Q: The target is an antitoxin from Chloroflexota, possibly a single domain: MNDSKQIQEPRMSYTTSVLDLDKPVILERDGQPVAVLMSIQEYERYQTLVEQYQKLSALDARRAADRVVFGDLVGCALSSGEPIWSPTPEPRWRIPYRLFDGTLLAVVEVDARTQAVLLTEDERMTLLEQVERSVTAQDASV
The starting antibody Fv is: VH: EVQLQQSGAELVKPGASVKLSCTASGFDITSYFMHWVKQRPEQGLEWIGRINVEFDLTRYDPKFQGKATITADTSSNSAYLQVSSLTSEDTAVYYCARPLRPPTGMDYWGQGTSVTVSS VL: DIQMTQTTSSLSASLGDRVTISCRASQDVYSFLNWYQQKPDGTVKLLIYYTSRLASGVPSRFSGSGSGTDYSLTISNLEQEDVATYFCQQHRIIPYTFGGGTKLEIK

The predicted pose of the binder on its target:
């Protein structure tokens, strides 16, 4: 939908029901889109879809990170926490990994678009060292 | 009493395949990595690979990629090693092993399965 | 691949001796270094993990040390039951390679 609707400065009174918005209206200045006018019902539908997408994306991101951390590195020595949304500079999910006493050991980032787990070799090594020190101490207290 | 019970000795012909079993008792294999190790008579221990059974994730020494296949069956609480296209180089004792937890060392070992490849 | 070298393949000692077995890695293994004992009947047992930590049920006469590329296993007050082959293993990078082993015998 590349059609732009050029609107000069509004002169209408806002006290009427003339705002019957069947479709979003793109407001332009000098041929460039600057805003969108839409009904509150359409805005709420859009927000619902975004919210649903984010819930599914967060769940998938946590699963992907858990597969790397638990499945490939440290097993069940940690717990993962609720994903935290990080939209900038790139949209990412941040999954915290904690010891069972609550101590934060790592935050693993997942690319929200590709679901790629963003964990460098140095970060893998650091996590392994931290788990080895912490979990072995817990075993000794048996 | 954690135990890993391996299948019995195998006498097999070159070019065939063999599938070795490792049955766990005293623990659930879905909670641990399961490793496989090879030992030829005049050589030391060689790490073949491991499986995280819960996630169905395997990792192999590149030398065994395509040669060895590690699988598991949670219903029988067993891990398996298949070795294909057998040659005299595959004559060895094969061990399964379990770490206490990653990244620890392998603290429980099976008794080993002797595989002899002869014509 | 990280290569693990145990230059001494065979070692003889007397009961009560202190014995040290060396292991060298081709690159830093960041203390992810294990020691195993293989008895003559083929039974394998973890002795030491993460360079110096004793596995459950291992006598305190076994100890491990080292850092970087150079590691060692020490057995103090050698006993007849210590007749075995000892292997080091790095657990830093797949493949988790073993040293060639050091066979310990009692004179």
Where do they meet?

A: VH covers the target's Asp66 to Val74, while VL and the third VH loop meet the helix around target Glu132. Numbering is sequential along each chain, and binder residues are marked VH or VL. All structures and binding outcomes here are computed from modeled complexes, not measured.

Q: VH Asn52 hydrogen-bonds to the backbone of target Phe70 and Gly71, and VL Tyr30 rests on target Met125. Do VH p.Asn52Arg and VL p.Tyr30Arg weaken binding?

A: Yes, they give a weaker predicted binder. No reliable pose emerges, so contacts cannot explain why. The starting design remains the incumbent, the best so far and the base for each new variant.

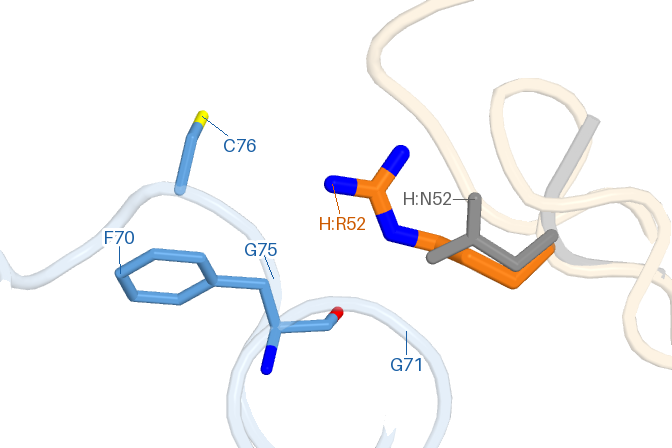
VH p.Asn52Arg, overlaid on the earlier pose near target Phe70 and Gly71, with the old side chain gray, the new orange and target residues blue. Here and below, any dashes link polar atoms that lie close in one sampled model; the text goes by what most predictions agree on, which may be fewer bonds.

Q: VH Leu57 lies against target Arg67 and Gly71, and VH Pro102 against target Val74. What is the effect of VH p.Leu57Val with VH p.Pro102Thr?

A: Positive, as predicted, and both carry forward. The valine adds contact with target Asp72. The threonine nestles against target Val131 and Val135 and hydrogen-bonds to Glu132. Its hydroxyl, which proline lacks, may help, though neither change is isolated.

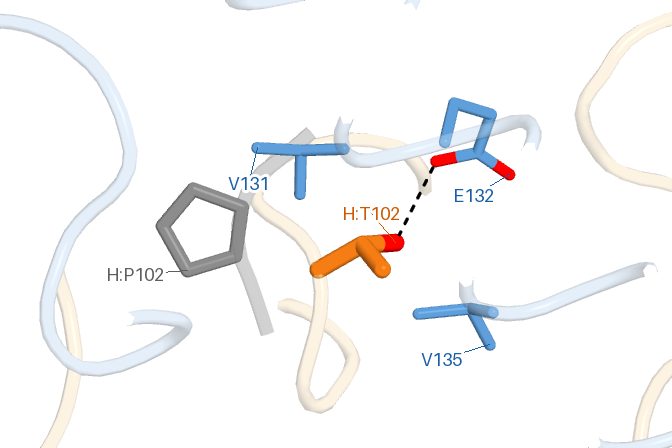
VH p.Pro102Thr by target Val131, Glu132 and Val135, with the old binder overlaid on the new pose.

Q: VH Pro103 now touches target Val74. Gain, loss or no change from VH p.Pro103Val?

A: A predicted loss, with no dependable pose. In this setting the loop may need proline's rigidity.

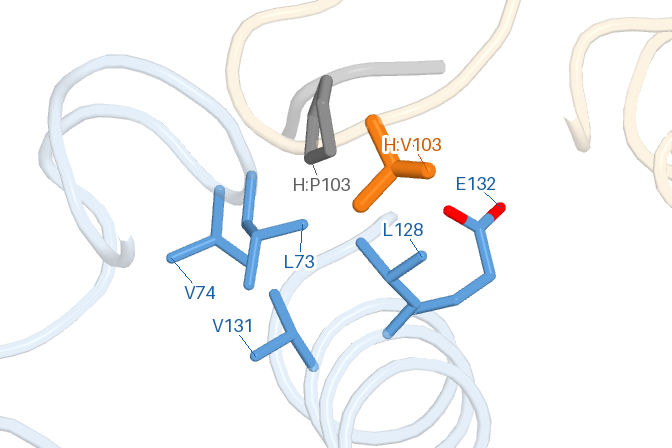
VH p.Pro103Val near target Leu73 and Val74.

Q: VH Ser31 grazes target Cys76, and VL Tyr30 now only brushes target Glu129. Do VH p.Ser31Ile and VL p.Tyr30Arg reduce binding?

A: No, they increase predicted binding and join the incumbent. The isoleucine packs against target Cys76, and the arginine forms a salt bridge with target Glu129. Charge pairing plausibly helps, though this arginine also appeared in the first, losing pair.

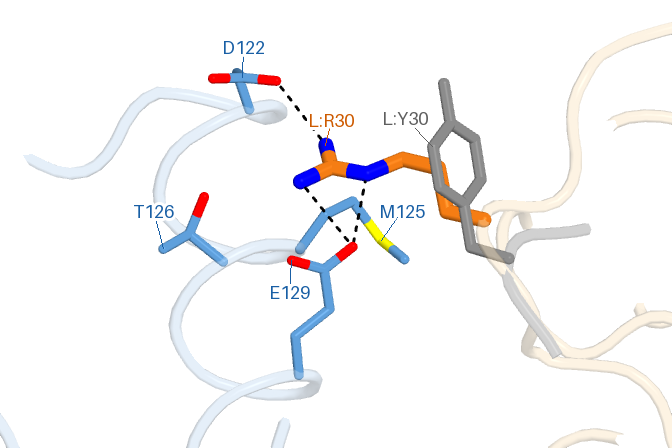
VL p.Tyr30Arg near target Asp122, Met125 and Glu129.

Q: VH Phe55 sits against target Asp66, Arg67, Phe70 and Gly71. If I keep only improvements, does VH p.Phe55Tyr qualify?

A: It doesn't; predicted binding is about flat. Tyrosine keeps the same contacts, suggesting that the ring does the work and the hydroxyl adds little.

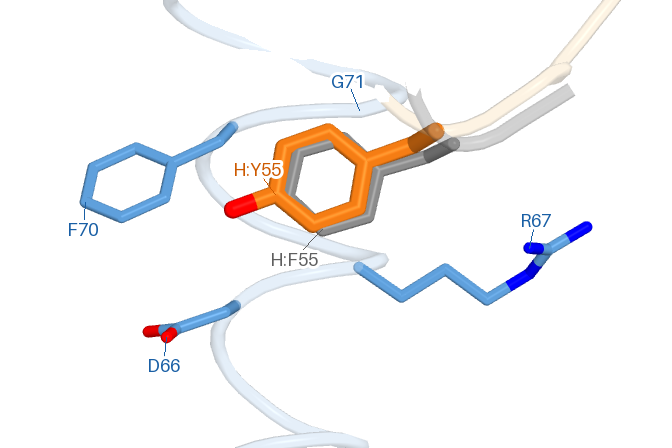
VH p.Phe55Tyr beside target Asp66, Arg67, Phe70 and Gly71.

Q: VH Asn52 still bonds to target Phe70's backbone and touches Gly71. Does VH p.Asn52Arg alone lose or gain affinity?

A: Neither, in the prediction, so asparagine stays. Arginine reproduces both contacts, and either residue can apparently serve as the hydrogen-bond donor.

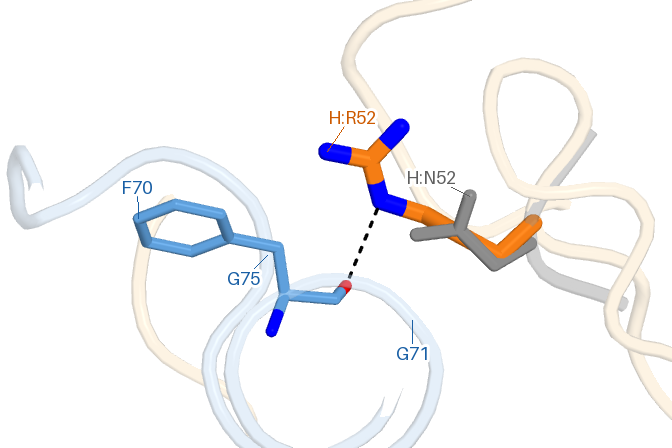
VH p.Asn52Arg near target Phe70, Gly71 and Gly75.

Q: Take that same VH p.Asn52Arg with VL p.Arg53Tyr and VL p.His91Tyr. VL Arg53 forms a salt bridge with target Glu132, and VL His91 has no steady contact. Is the binder weaker?

A: Stronger, the model predicts, and all three are kept. The pose shifts: VL Tyr53 lies on target Arg133, VL Tyr91 hydrogen-bonds to target Glu132, and VH Arg52 retains the backbone bond. Since that arginine was neutral alone, the tyrosines probably contribute, separately or through the combination.

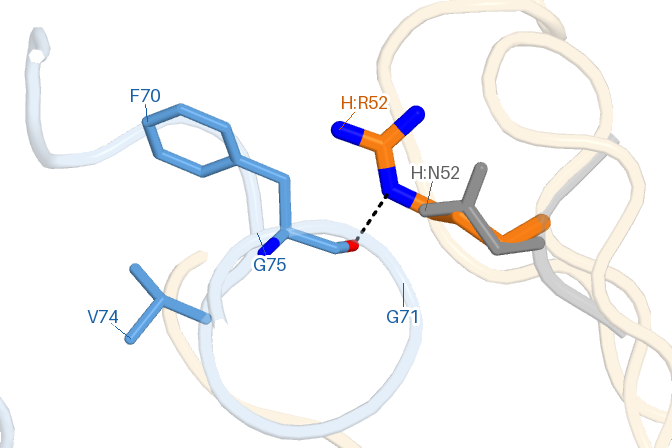
VH p.Asn52Arg near target Phe70, Gly71, Val74 and Gly75.

Q: VL Phe32 covers target Met125, Leu128 and Glu129, while VL Arg92 skims target Glu121 and Met125. What is the effect of VL p.Phe32Ile with VL p.Arg92His?

A: Strongly negative in the prediction, leaving no trustworthy pose. Isoleucine may cover the helix less well than a flat ring, but the histidine could share the blame.

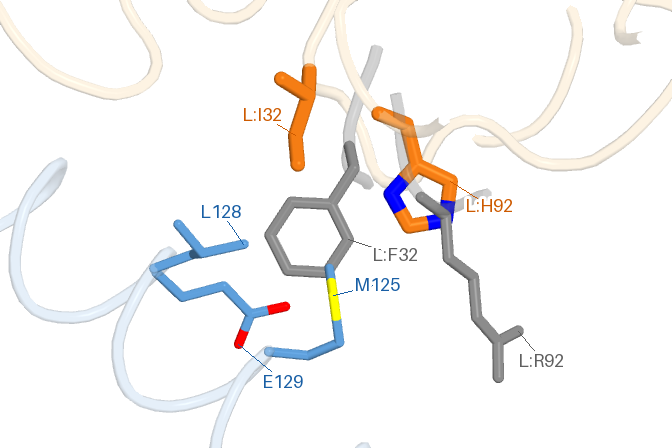
VL p.Phe32Ile and VL p.Arg92His near target Met125, Leu128 and Glu129.

Q: VH Ile31 now only grazes target Gly75 and Cys76. Gain, loss or no change from VH p.Ile31Gln?

A: No real predicted change, so isoleucine stays. Glutamine is just as peripheral, which probably explains the tolerance.

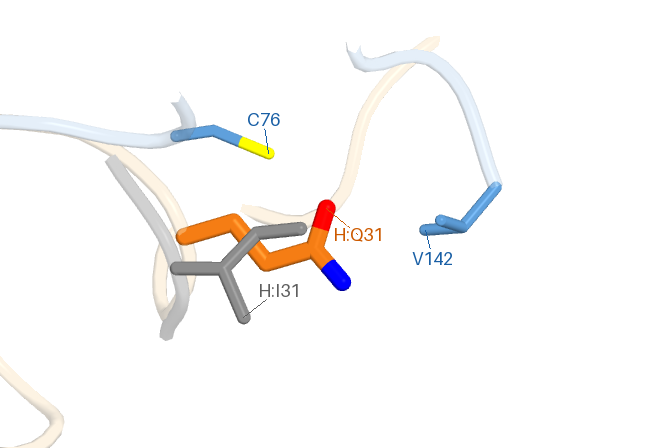
VH p.Ile31Gln near target Cys76 and Val142.

Q: VH Asp56 makes a backbone bond to target Arg67, and VH Val57 touches target Arg67 and Gly71. VH Arg101 bonds to the backbone of target Gly75 and Thr136 and lies along Ala77, Val131 and Gln138. Do VH p.Asp56Trp, VH p.Val57Arg and VH p.Arg101Ile reduce binding?

A: Yes, predicted binding falls sharply. The tryptophan finds no steady partner. The new arginine pairs with target Asp72 but sits near the like-charged Arg67. The isoleucine keeps the bond to target Gly75 but loses that to Thr136. Repulsion and lost hydrogen bonds could both contribute.

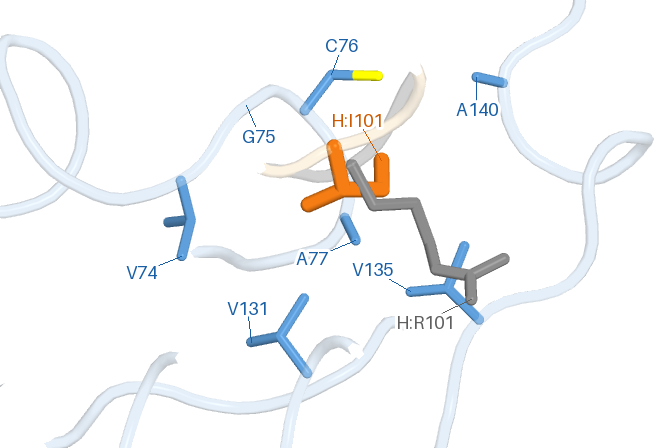
VH p.Arg101Ile among target Gly75, Ala77, Val131 and Val135.

Q: VH Phe55 packs against target Asp66, Arg67 and Phe70. VL Tyr50 hydrogen-bonds to target Glu129 and touches Glu132. Does VH p.Phe55Asp with VL p.Tyr50Trp qualify as an improvement?

A: It doesn't; predicted binding drops steeply and the pose is unresolved. Aspartate would replace a ring with negative charge near target Asp66, and tryptophan lacks tyrosine's hydroxyl. Either might be responsible.

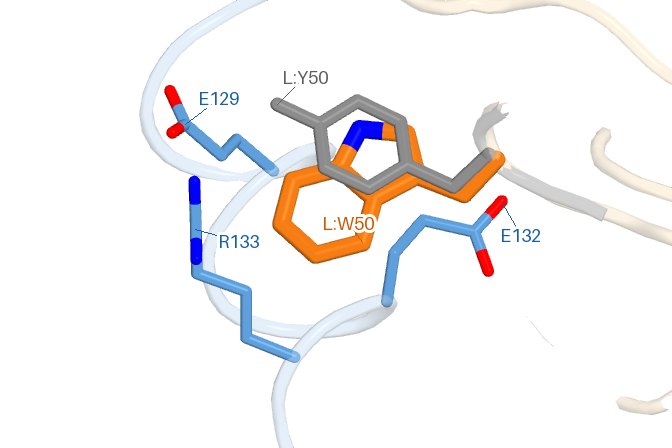
VL p.Tyr50Trp, overlaid on the earlier pose near target Glu129, Glu132 and Arg133.

Q: In the present incumbent, VH Pro103 touches target Leu73. Does VH p.Pro103Val lose or gain affinity here?

A: It gains predicted affinity and is kept. Valine contacts target Asp72 and Leu73 and forms a backbone-to-backbone hydrogen bond with Leu73. Unlike proline, it has an amide hydrogen to donate. The same change lost earlier, so the shifted pose may be what brings this partner within reach.

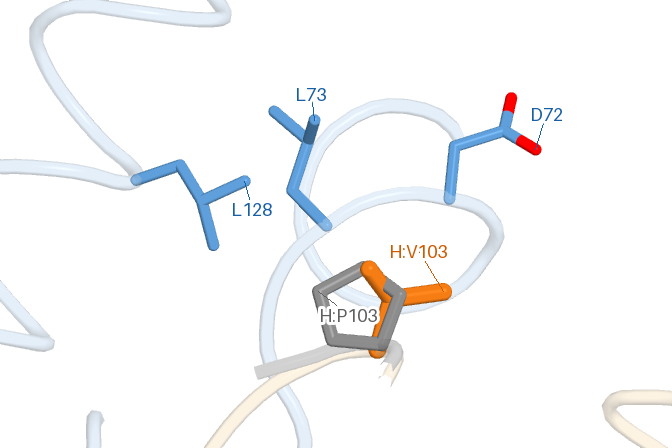
VH p.Pro103Val beside target Asp72, Leu73 and Leu128.

Q: VH Arg59 forms a salt bridge with target Asp72. Does VH p.Arg59His weaken binding?

A: Yes, it is predicted to be far weaker, with no settled pose. Histidine is shorter and mostly uncharged, so it probably cannot sustain the bridge.

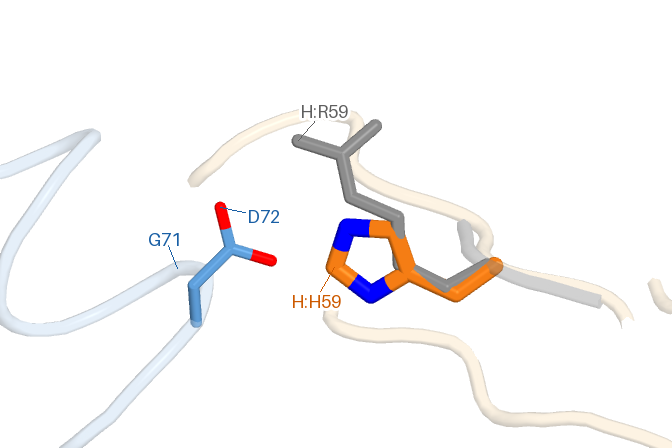
VH p.Arg59His, overlaid on the earlier pose near target Gly71 and Asp72.

Q: VH Leu100 bonds backbone to backbone with target Cys76. VL Tyr50 and VL Tyr91 hydrogen-bond to target Glu129 and Glu132, respectively. What is the effect of VH p.Leu100Ala, VL p.Tyr50His and VL p.Tyr91Asp?

A: Very negative, by prediction, and the pose is uncertain. Both tyrosines go, and aspartate would face a glutamate. That seems unfavorable, but the changes cannot be separated.

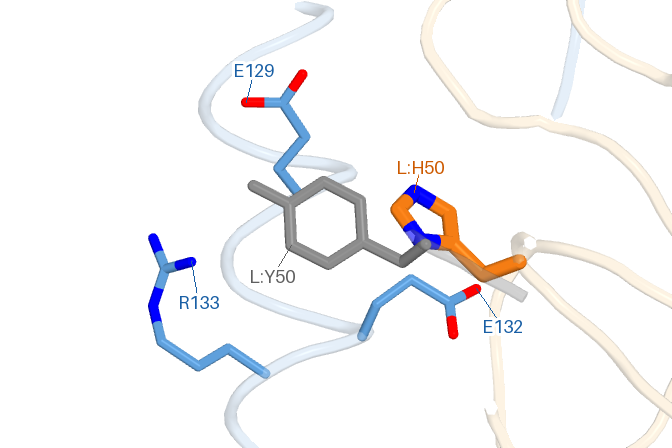
VL p.Tyr50His near target Glu129, Glu132 and Arg133.

Q: VH Tyr32 rests on target Cys76, the backbone partner of VH Leu100. Gain, loss or no change from VH p.Tyr32Asp with VH p.Leu100Val?

A: A large predicted loss. The aspartate only skims target Gly75 and Cys76, the valine has no lasting contact, and VH Arg101 loses its bond to target Gly75. Together they seem to loosen the grip on this target loop.

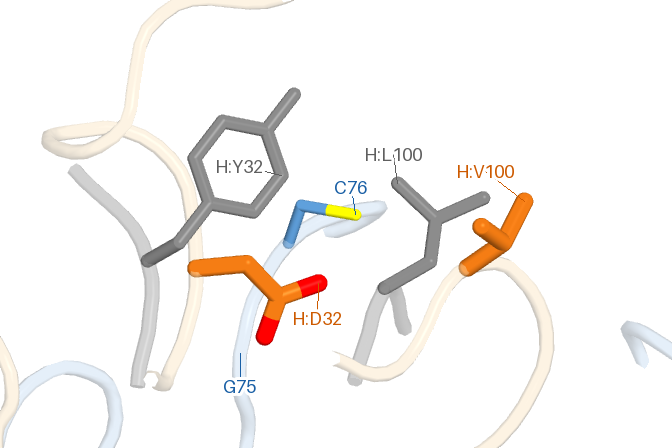
VH p.Tyr32Asp and VH p.Leu100Val near target Gly75 and Cys76.

Q: VH Phe33 spans target Gly71 through Gly75. VH Arg101 hydrogen-bonds to target Gly75, Val131 and Ser134. Do VH p.Phe33Ala and VH p.Arg101Lys reduce binding?

A: Yes, greatly, in the model. The pose moves, leaving alanine just brushing target Val74 and lysine just brushing target Val135 and Asp139. Alanine likely leaves a gap, and lysine keeps the charge without arginine's branched hydrogen-bonding group.

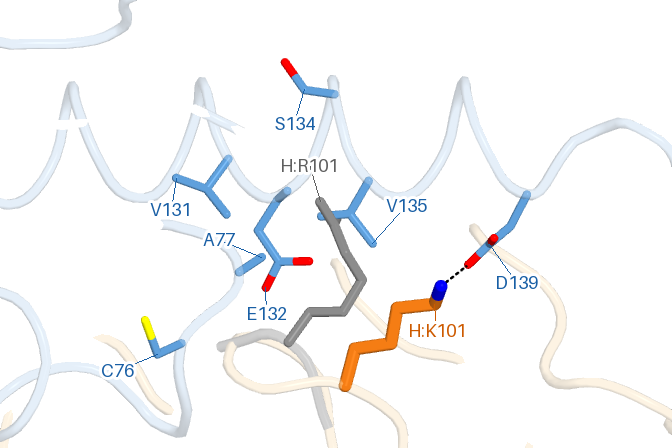
VH p.Arg101Lys near target Val131, Ser134, Val135 and Asp139.

Q: Which design is best overall?

A: The incumbent that gained VH Val103, predicted to bind far better than the start, with a confidently modeled interface. It also carries VH Ile31, Arg52, Val57 and Thr102, and VL Arg30, Tyr53 and Tyr91: VH: EVQLQQSGAELVKPGASVKLSCTASGFDITIYFMHWVKQRPEQGLEWIGRIRVEFDVTRYDPKFQGKATITADTSSNSAYLQVSSLTSEDTAVYYCARPLRTVTGMDYWGQGTSVTVSS VL: DIQMTQTTSSLSASLGDRVTISCRASQDVRSFLNWYQQKPDGTVKLLIYYTSYLASGVPSRFSGSGSGTDYSLTISNLEQEDVATYFCQQYRIIPYTFGGGTKLEIK

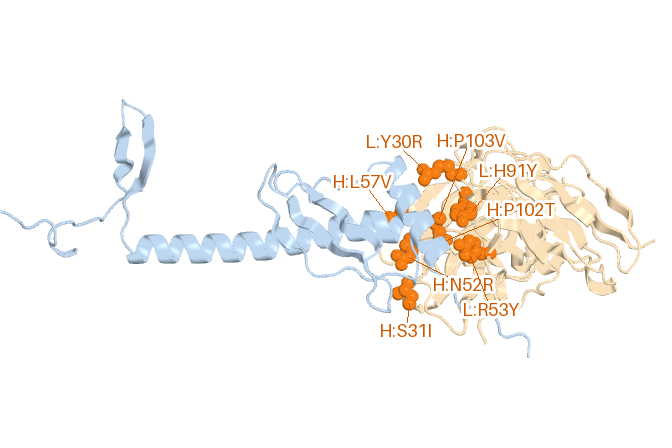
The final complex, target pale blue and binder pale orange, with side chains that differ from the start as orange spheres.

Q: What does this target want from a binder?

A: The predictions favor positive charge facing its acids: VH Arg50 and Arg59 at target Asp72, and VL Arg30 at target Asp122 and Glu129. They favor aromatic rings at VH 32, 33 and 55 and VL 32, and hydroxyls from VL Tyr50, VL Tyr91 and VH Thr102 toward target Glu129 and Glu132. VH Leu100, Arg101 and Val103 bond to the backbone between target Leu73 and Cys76, with the valine helping only in the later setting. VH 31 tolerates a polar or nonpolar side chain.

The predictions argue against histidine at VH 59. Less certainly, because these changes came in groups, they disfavor removing those rings, replacing VH Arg101, or placing like charges near target Asp66, Arg67 and Glu132.